Side-chain preferences of a minibinder against a Crp/Fnr family regulator

The starting design is an 87-residue minibinder that lays two helices and their connecting loop across the strands and loops of a Crp/Fnr family transcriptional regulator from Planctomycetota.

Target sequence: MQMIGLSPRKIDFSTLCVTVEKRLCELGHLVPHQFPMTQREVIRSGETVGVYFCVHGPRSVKLTAICDFSKNTVIFYGSDGIRSESLHVMVKEPTAVSA

Starting design: MTIEEKFEKLKKAAQQFAEDFKSILGGTVKLSDDEETKKNIQEIFNDQIESLVKKNLPKSTEEYKELPQELFDSFIEYLILKEEEEQ

Predicted structure:
């Protein structure tokens, strides 16, 4: 089914962050870019296997998503913490820009 | 919504997050040998659960403060012990 060489829809990590922030704000009924978003690497045995995103909303409410680099999946949780949706996204390495 | 209904919702949310988190970790978290992994897991889980509790429970309900720790302990033990049993 999946074929090497077909254009997998990879996105830059920065694009992933924008997409995640936007969607979390939608799920939490917040205006984008007005609340800080933090990132925490999910680390296993010294390797980063994903990223945990958190938008810090009012009243200490946190809106979260978690990205799995190996399964190319982002899972979003609503403001009540229930899994709201998941997306299949392929993320390029944080590319030469960061190095 | 009743307090009991909120409590059940928190449990389900925590369980779903634990399942998702286990999947991201590759389903194989060794219990005790990697303090960095445990610290990382604890920080992320605390953020998720504390937000859930603060949003959904009144601050005057101190009885529910134990829920995040109970869920955290069960999540860690479930995640780690299950992987060891599978070999």
């Amino acid at each position: 089914m999946q074929m090497i060489g077909l254009s997998p829809r990879k996105i830059d990590f920065s694009t992933l962050c924008v997409t995640v922030e936007k969607r979390l704000c939608e799920l939490g009924h917040l205006v984008p870019h007005q609340f800080p978003m933090t990132q925490r690497e999910v680390i296993r045995s010294g390797e980063t296997v994903g990223v945990y995103f958190c938008v810090h909303g009012p009243r200490s409410v946190k809106l979260t998503a978690i990205c799995d680099f190996s399964k190319n999946t982002v899972i979003f949780y609503g403001s009540d913490g229930i899994r709201s949706e998941s997306l299949h996204v392929m993320v390029k390495e944080p590319t030469a820009v960061s190095a | 919504m009743t307090i009991e209904e909120k409590f059940e919702k928190l449990k389900k949310a925590a369980q779903q997050f634990a399942e998702d988190f286990k999947s991201i970790l590759g389903g194989t978290v060794k219990l005790s040998d990697d303090e960095e992994t445990k610290k990382n897991i604890q920080e992320i889980f605390n953020d998720q659960i504390e937000s859930l509790v603060k949003k959904n429970l009144p601050k005057s309900t101190e009885e529910y403060k134990e829920l995040p720790q109970e869920l955290f302990d069960s999540f860690i033990e479930y995640l780690i012990l299950k992987e060891e049993e599978e070999q």

Hydrophobic side chains from both helices meet the target's V42, Y52, I66 and Y77, with salt bridges around them. All structures, and every gain, loss or lack of change in binding, are computed rather than measured.

The first variant changes S to L at position 23, I to M at position 24 and L to I at position 52. The original residues respectively touch the target's K71, its I66 and D68, and its G81. Predicted binding stays level with the start. M24 additionally reaches target V42, V49 and G50, perhaps offsetting the serine's lost side-chain hydrogen bond. The starting design is retained.

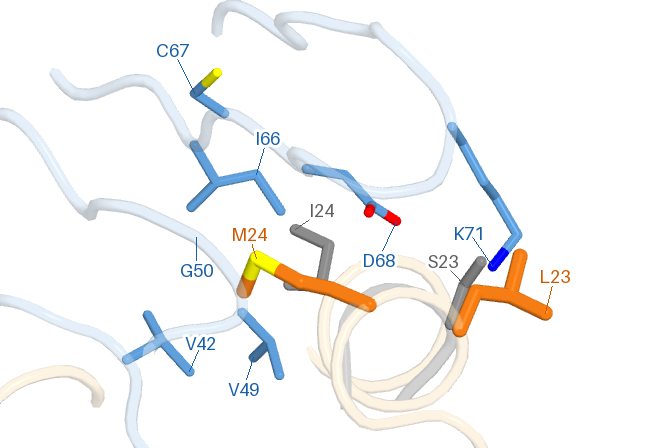
I to M at position 24 and S to L at position 23 near target V42, I66 and K71, with old side chains gray, new ones orange and target residues blue. The close-ups each come from a single predicted structure, whose polar contacts are dashed; only those that persist from model to model count as bonds in the text.

T to E at position 28 alters a loop residue whose backbone hydrogen-bonds to target R44. Versus the start, this variant is expected to bind equally well, and it is set aside. The bond survives, presumably because it needs no particular side chain.

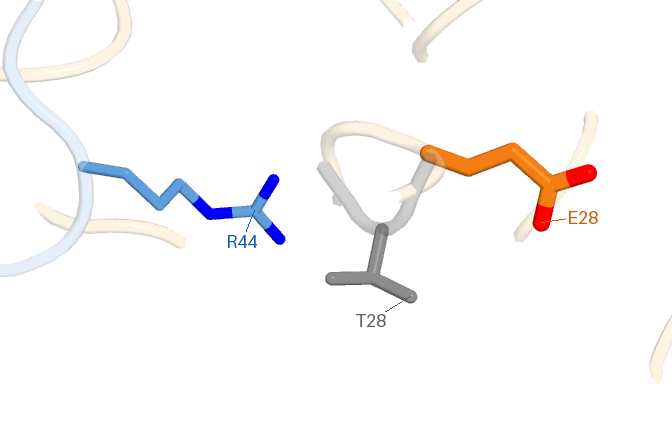
T to E at position 28, beside target R44.

The next variant combines A to E at position 13, D to L at position 20 and N to D at position 40. A13 rests against target G81 and I82, D20 bonds to target Y77 and R83, and N40 to the target backbone. The computed strength of binding shrinks sharply, and no reliable complex emerges. Crowding or lost polar bonds could be responsible, but the mutations cannot be separated.

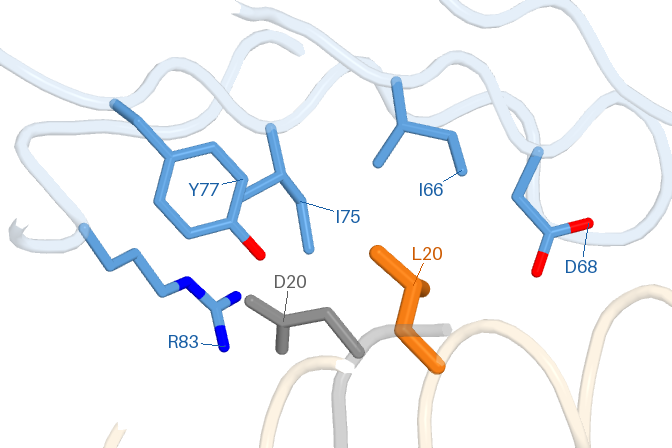
D to L at position 20, near target I75, Y77 and R83.

L to Q at position 25 replaces a first-helix leucine lying against target V42 and R44. The prediction marks this as probably a neutral change, and leucine stays. Glutamine keeps the backbone bond to target R44 and adds a bond to the backbone of target I43, which may only repay the cost of shedding water.

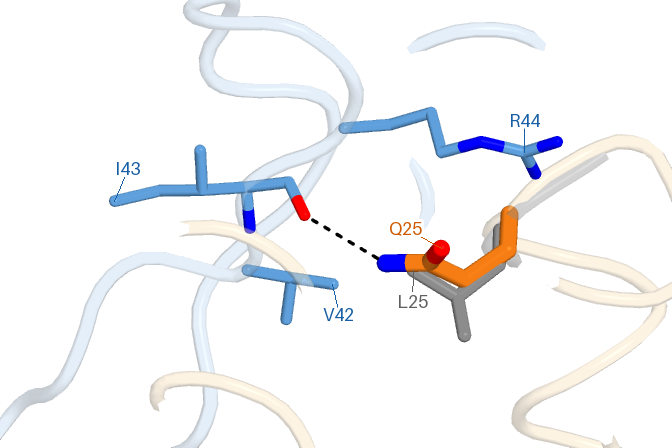
L to Q at position 25, beside target V42, I43 and R44.

Here V to Y at position 29 is examined, in a loop residue that only grazes target R44. Modelled binding is enhanced, and this becomes the best design so far. Tyrosine makes equally marginal contact, so the interface does not explain the gain.

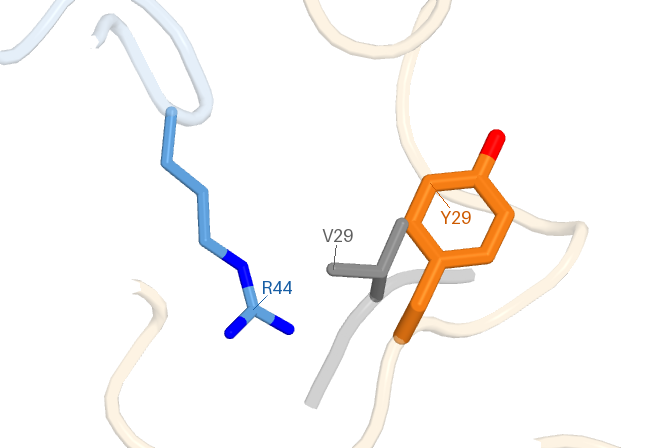
V to Y at position 29, near target R44.

K to E at position 9 reverses a first-helix charge that now just brushes target D80 and I82. Predicted affinity stays level with the best design so far, which keeps its lysine. Glutamate finds no lasting partner, suggesting that this contact contributes little.

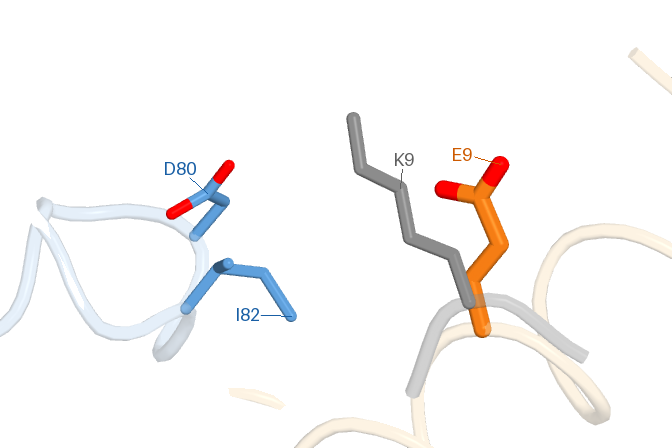
K to E at position 9, near target D80 and I82.

Another variant joins F to Q at position 21, L to N at position 25 and G to A at position 27. F21 covers target V42 and I66, the L25 backbone bonds to target R44, and G27 has no stable contact. Predicted binding drops steeply, and the binder cannot be placed with confidence. Losing hydrophobic cover over the strands is plausible, although the glycine's flexibility may also matter.

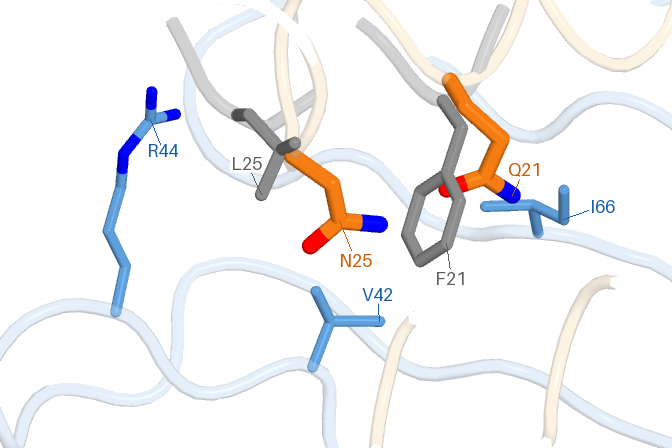
F to Q at position 21 and L to N at position 25, near target V42, R44 and I66.

K to I at position 12 changes a first-helix residue resting on target I82. Versus the best design so far, the variant is modelled as an equally good binder and is not adopted. Isoleucine makes the same contact, for which lysine's hydrocarbon stem apparently suffices.

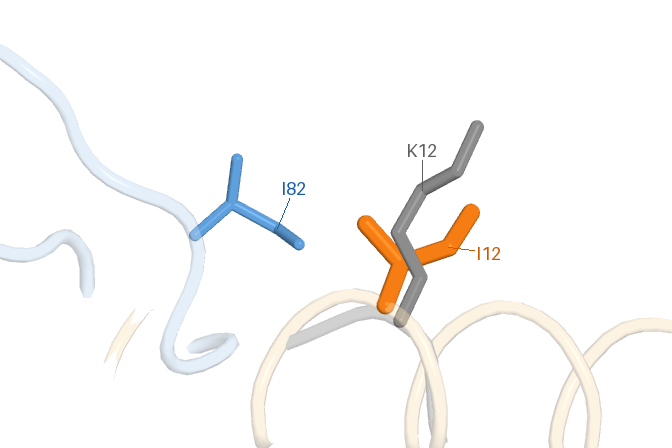
K to I at position 12, beside target I82.

K to Y at position 9 comes with I to V at position 44 and Q to E at position 48. K9 skims target D80 and I82, while in the second helix I44 meets target R40, V42 and Y52, and Q48 bonds to target Y52 and T64. The predicted strength of binding shrinks. Y9 gains a bond to target D80, but V44 no longer reaches target V42, and E48 carries a charge into the same contacts. Either of the latter changes could outweigh the gain.

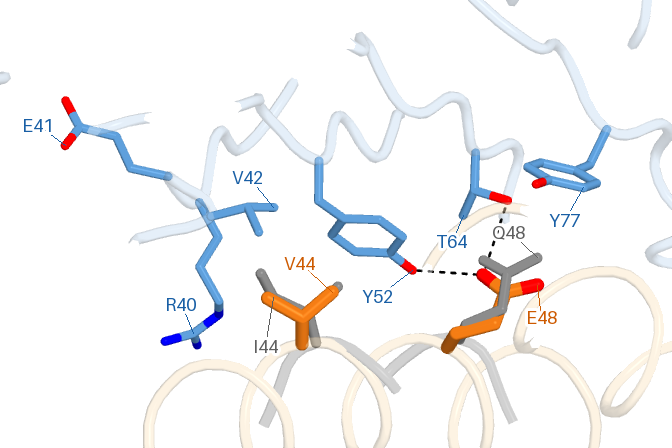
Q to E at position 48 and I to V at position 44, near target V42, Y52 and T64.

Next come K to L at position 9, N to D at position 40 and L to Y at position 52. K9 lies at the margin, N40 bonds to the backbone of target E41 and I43, and L52 sits against target D80 and G81. The prediction is a much worse binder. D40 trades those backbone bonds for a salt bridge with target R40, and the new tyrosine misses target G81. Either may unsettle the second helix.

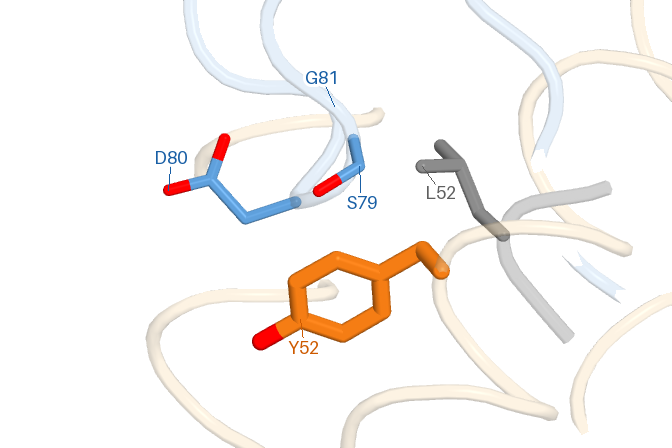
L to Y at position 52, beside target S79, D80 and G81.

Here F to L at position 17, D to Q at position 34 and K to W at position 55 are examined. F17 contacts target Y52, I66 and Y77, D34 grazes target S45, and K55 meets target S79. Computed binding is diminished. Q34 bonds to target S45 and W55 finds target V61, but L17 scarcely reaches target Y77, so the missing aromatic ring is a possible cause.

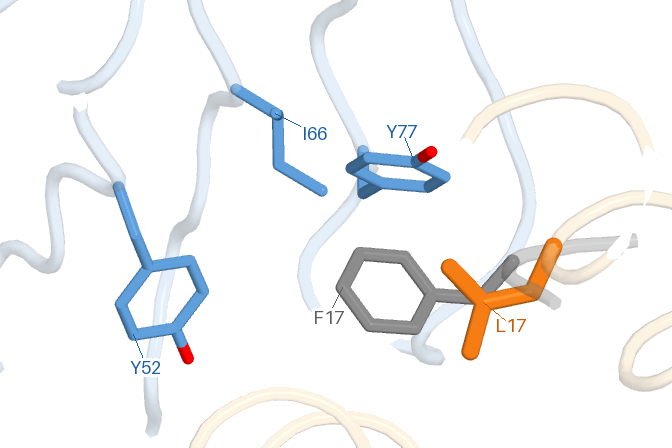
F to L at position 17, near target Y52, I66 and Y77.

The following variant changes L to V at position 31, S to E at position 51 and L to I at position 52. L31 has no regular target partner, S51 lies against target K62, and L52 against target D80 and G81. Predicted affinity rises, and all three mutations join the best design so far. E51 bonds to the backbone of target K62 and may complement its charge, while I52 only skims target G81 and V31 stays clear. No mutation can be credited alone.

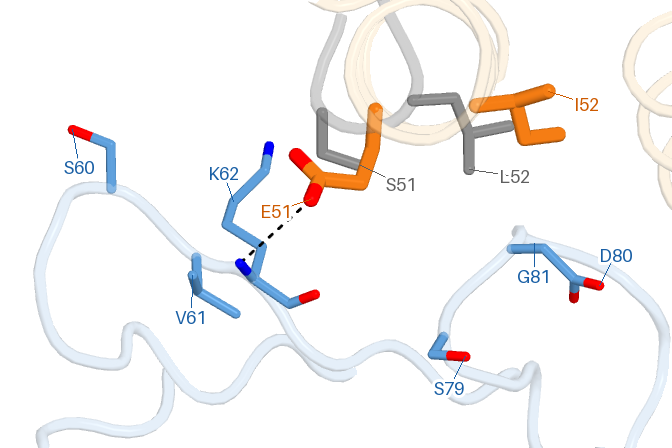
S to E at position 51 and L to I at position 52, near target K62, D80 and G81.

I to M at position 44 alters the residue seated among target R40, V42 and Y52. Predicted binding drops greatly. Methionine keeps these neighbours, but binder A13 loses target I82 and binder F17 loses target I66, hinting that the longer, flexible chain shifts the fit.

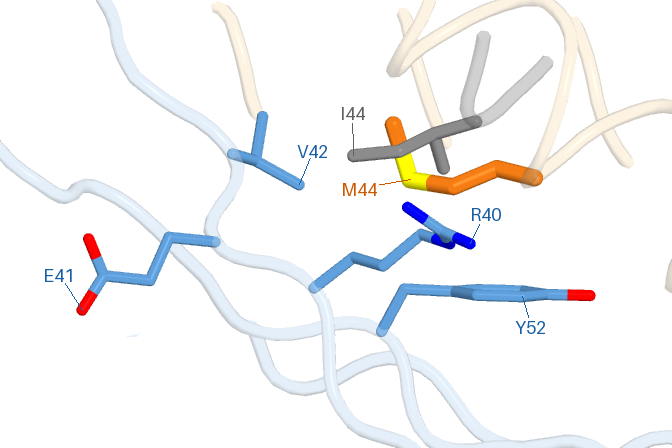
I to M at position 44, among target R40, V42 and Y52.

I to Q at position 52 replaces a residue in light contact with target G81. Versus the best design so far, this is expected to be a far weaker binder. Glutamine bonds to the backbone of target S79, but binder K55 loses its bonds to the backbone of target K62 and G78. The new polar contact may displace more useful ones.

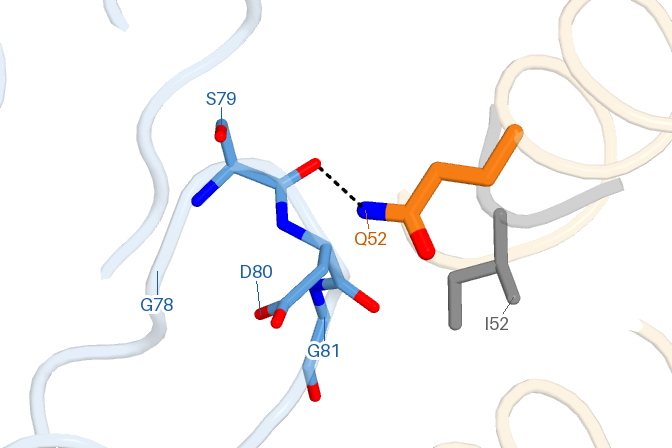
I to Q at position 52 near target G78 to G81, with the old binder superimposed on the new pose.

D to Q at position 20 accompanies L to A at position 25 and D to G at position 47. The aspartates form salt bridges with target R83 and K62 respectively, and the L25 backbone bonds to target R44. The modelled strength of binding shrinks severely. Q20 still bonds to target Y77, but both aspartate bridges and the backbone bond disappear. These losses probably contribute, and glycine may also loosen the helix.

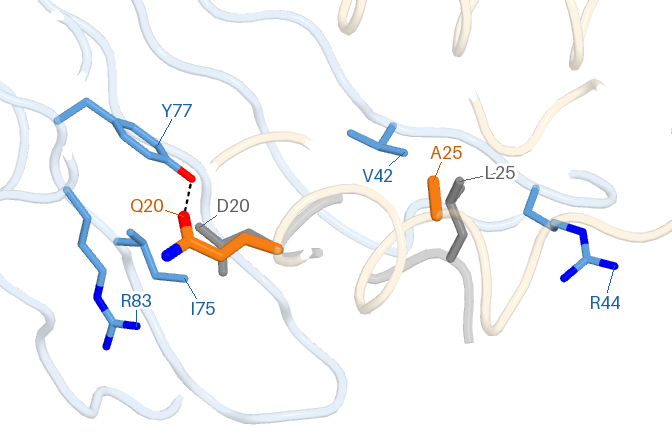
D to Q at position 20 and L to A at position 25, near target R44, Y77 and R83.

L to Y at position 25 enlarges the residue whose backbone bonds to target R44. The computed result is a much worse binder. Tyrosine adds contacts with target V42, I43 and R44, yet binder K9 and A13 lose target D80 and I82 respectively. Since glutamine is tolerated in an earlier design, the ring's bulk may be tilting the first helix.

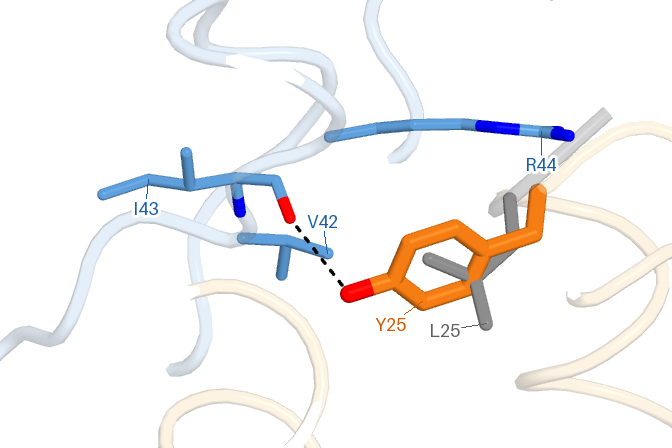
L to Y at position 25, beside target V42, I43 and R44.

Here I to L at position 44 is examined, again at the site formed by target R40, V42 and Y52. Predicted binding is greatly diminished. Leucine touches the same residues, although binder Q48 loses its backbone bond to target Y52. The contacts explain little of so large an effect, but the valine and methionine variants also fit a need for isoleucine's particular shape.

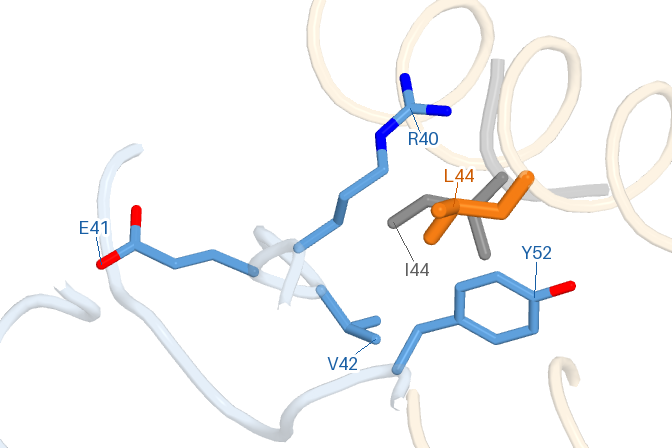
I to L at position 44, among target R40, V42 and Y52.

A further variant combines K to V at position 12, N to K at position 40 and E to D at position 51. K12 touches target I82, while N40 bonds to the target backbone at E41 and I43, and E51 does so at K62. Computed affinity falls. V12 preserves its contact, but K40 disengages and the shorter D51 loses its hydrogen bond, suggesting that these links to the target backbone matter.

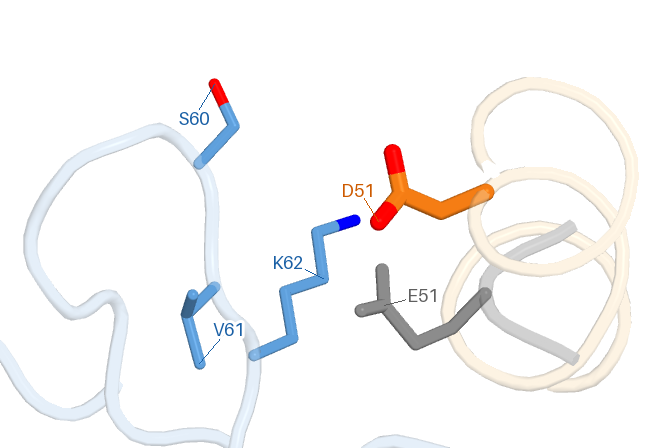
E to D at position 51, beside target S60, V61 and K62.

Q to M at position 48 replaces an amide that hydrogen-bonds to target Y52 and T64. Predicted binding rises, and the mutation is kept. Methionine gives up the side-chain bonds, retains the backbone bond to target Y52, and lies against target Y52, T64 and now Y77. This aromatic patch seems to suit a flexible nonpolar chain better than a polar one.

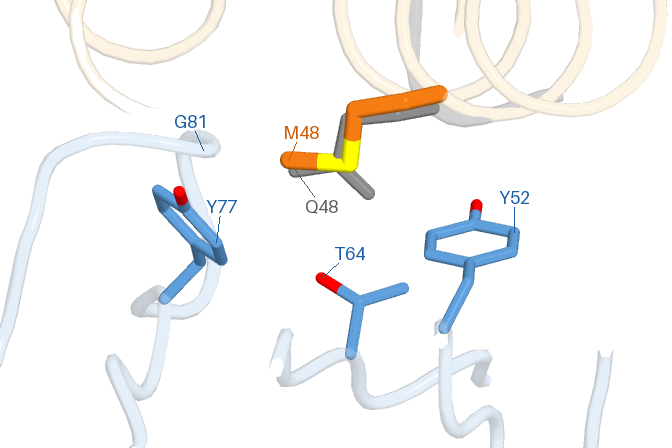
Q to M at position 48, among target Y52, T64 and Y77.

This variant is the best overall and is predicted to bind far better than the start, with a confidently modelled interface. It carries V to Y at position 29, L to V at position 31, Q to M at position 48, S to E at position 51 and L to I at position 52.

Final design: MTIEEKFEKLKKAAQQFAEDFKSILGGTYKVSDDEETKKNIQEIFNDMIEEIVKKNLPKSTEEYKELPQELFDSFIEYLILKEEEEQ

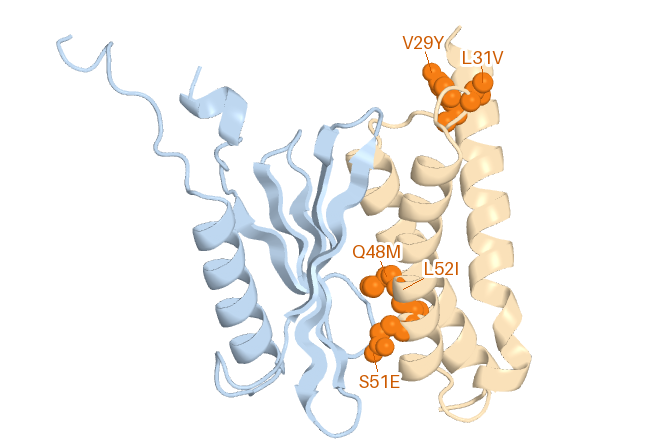
The final complex, with the target pale blue, the binder pale orange and side chains that differ from the start as orange spheres.

The predictions favor a binder that covers the target's V42, Y52, I66 and Y77 with closely fitted hydrophobic side chains. The clearest preferences are isoleucine at position 44 and methionine at 48, while combined mutations suggest keeping phenylalanine at 17 and 21. Around this core, again on the evidence of combinations, they favor aspartates at 20 and 47 facing target R83 and K62, asparagine at 40 for the target backbone, and glutamate at 51 beside target K62. Position 52 suits leucine or isoleucine, and tyrosine at 29 helps for unclear reasons. Positions 9, 12 and 28 tolerate the single mutations tried. The changes to avoid are tyrosine at 25, glutamine at 52 and even conservative replacements at 44, all of which lower predicted binding despite local contacts that look as good or better.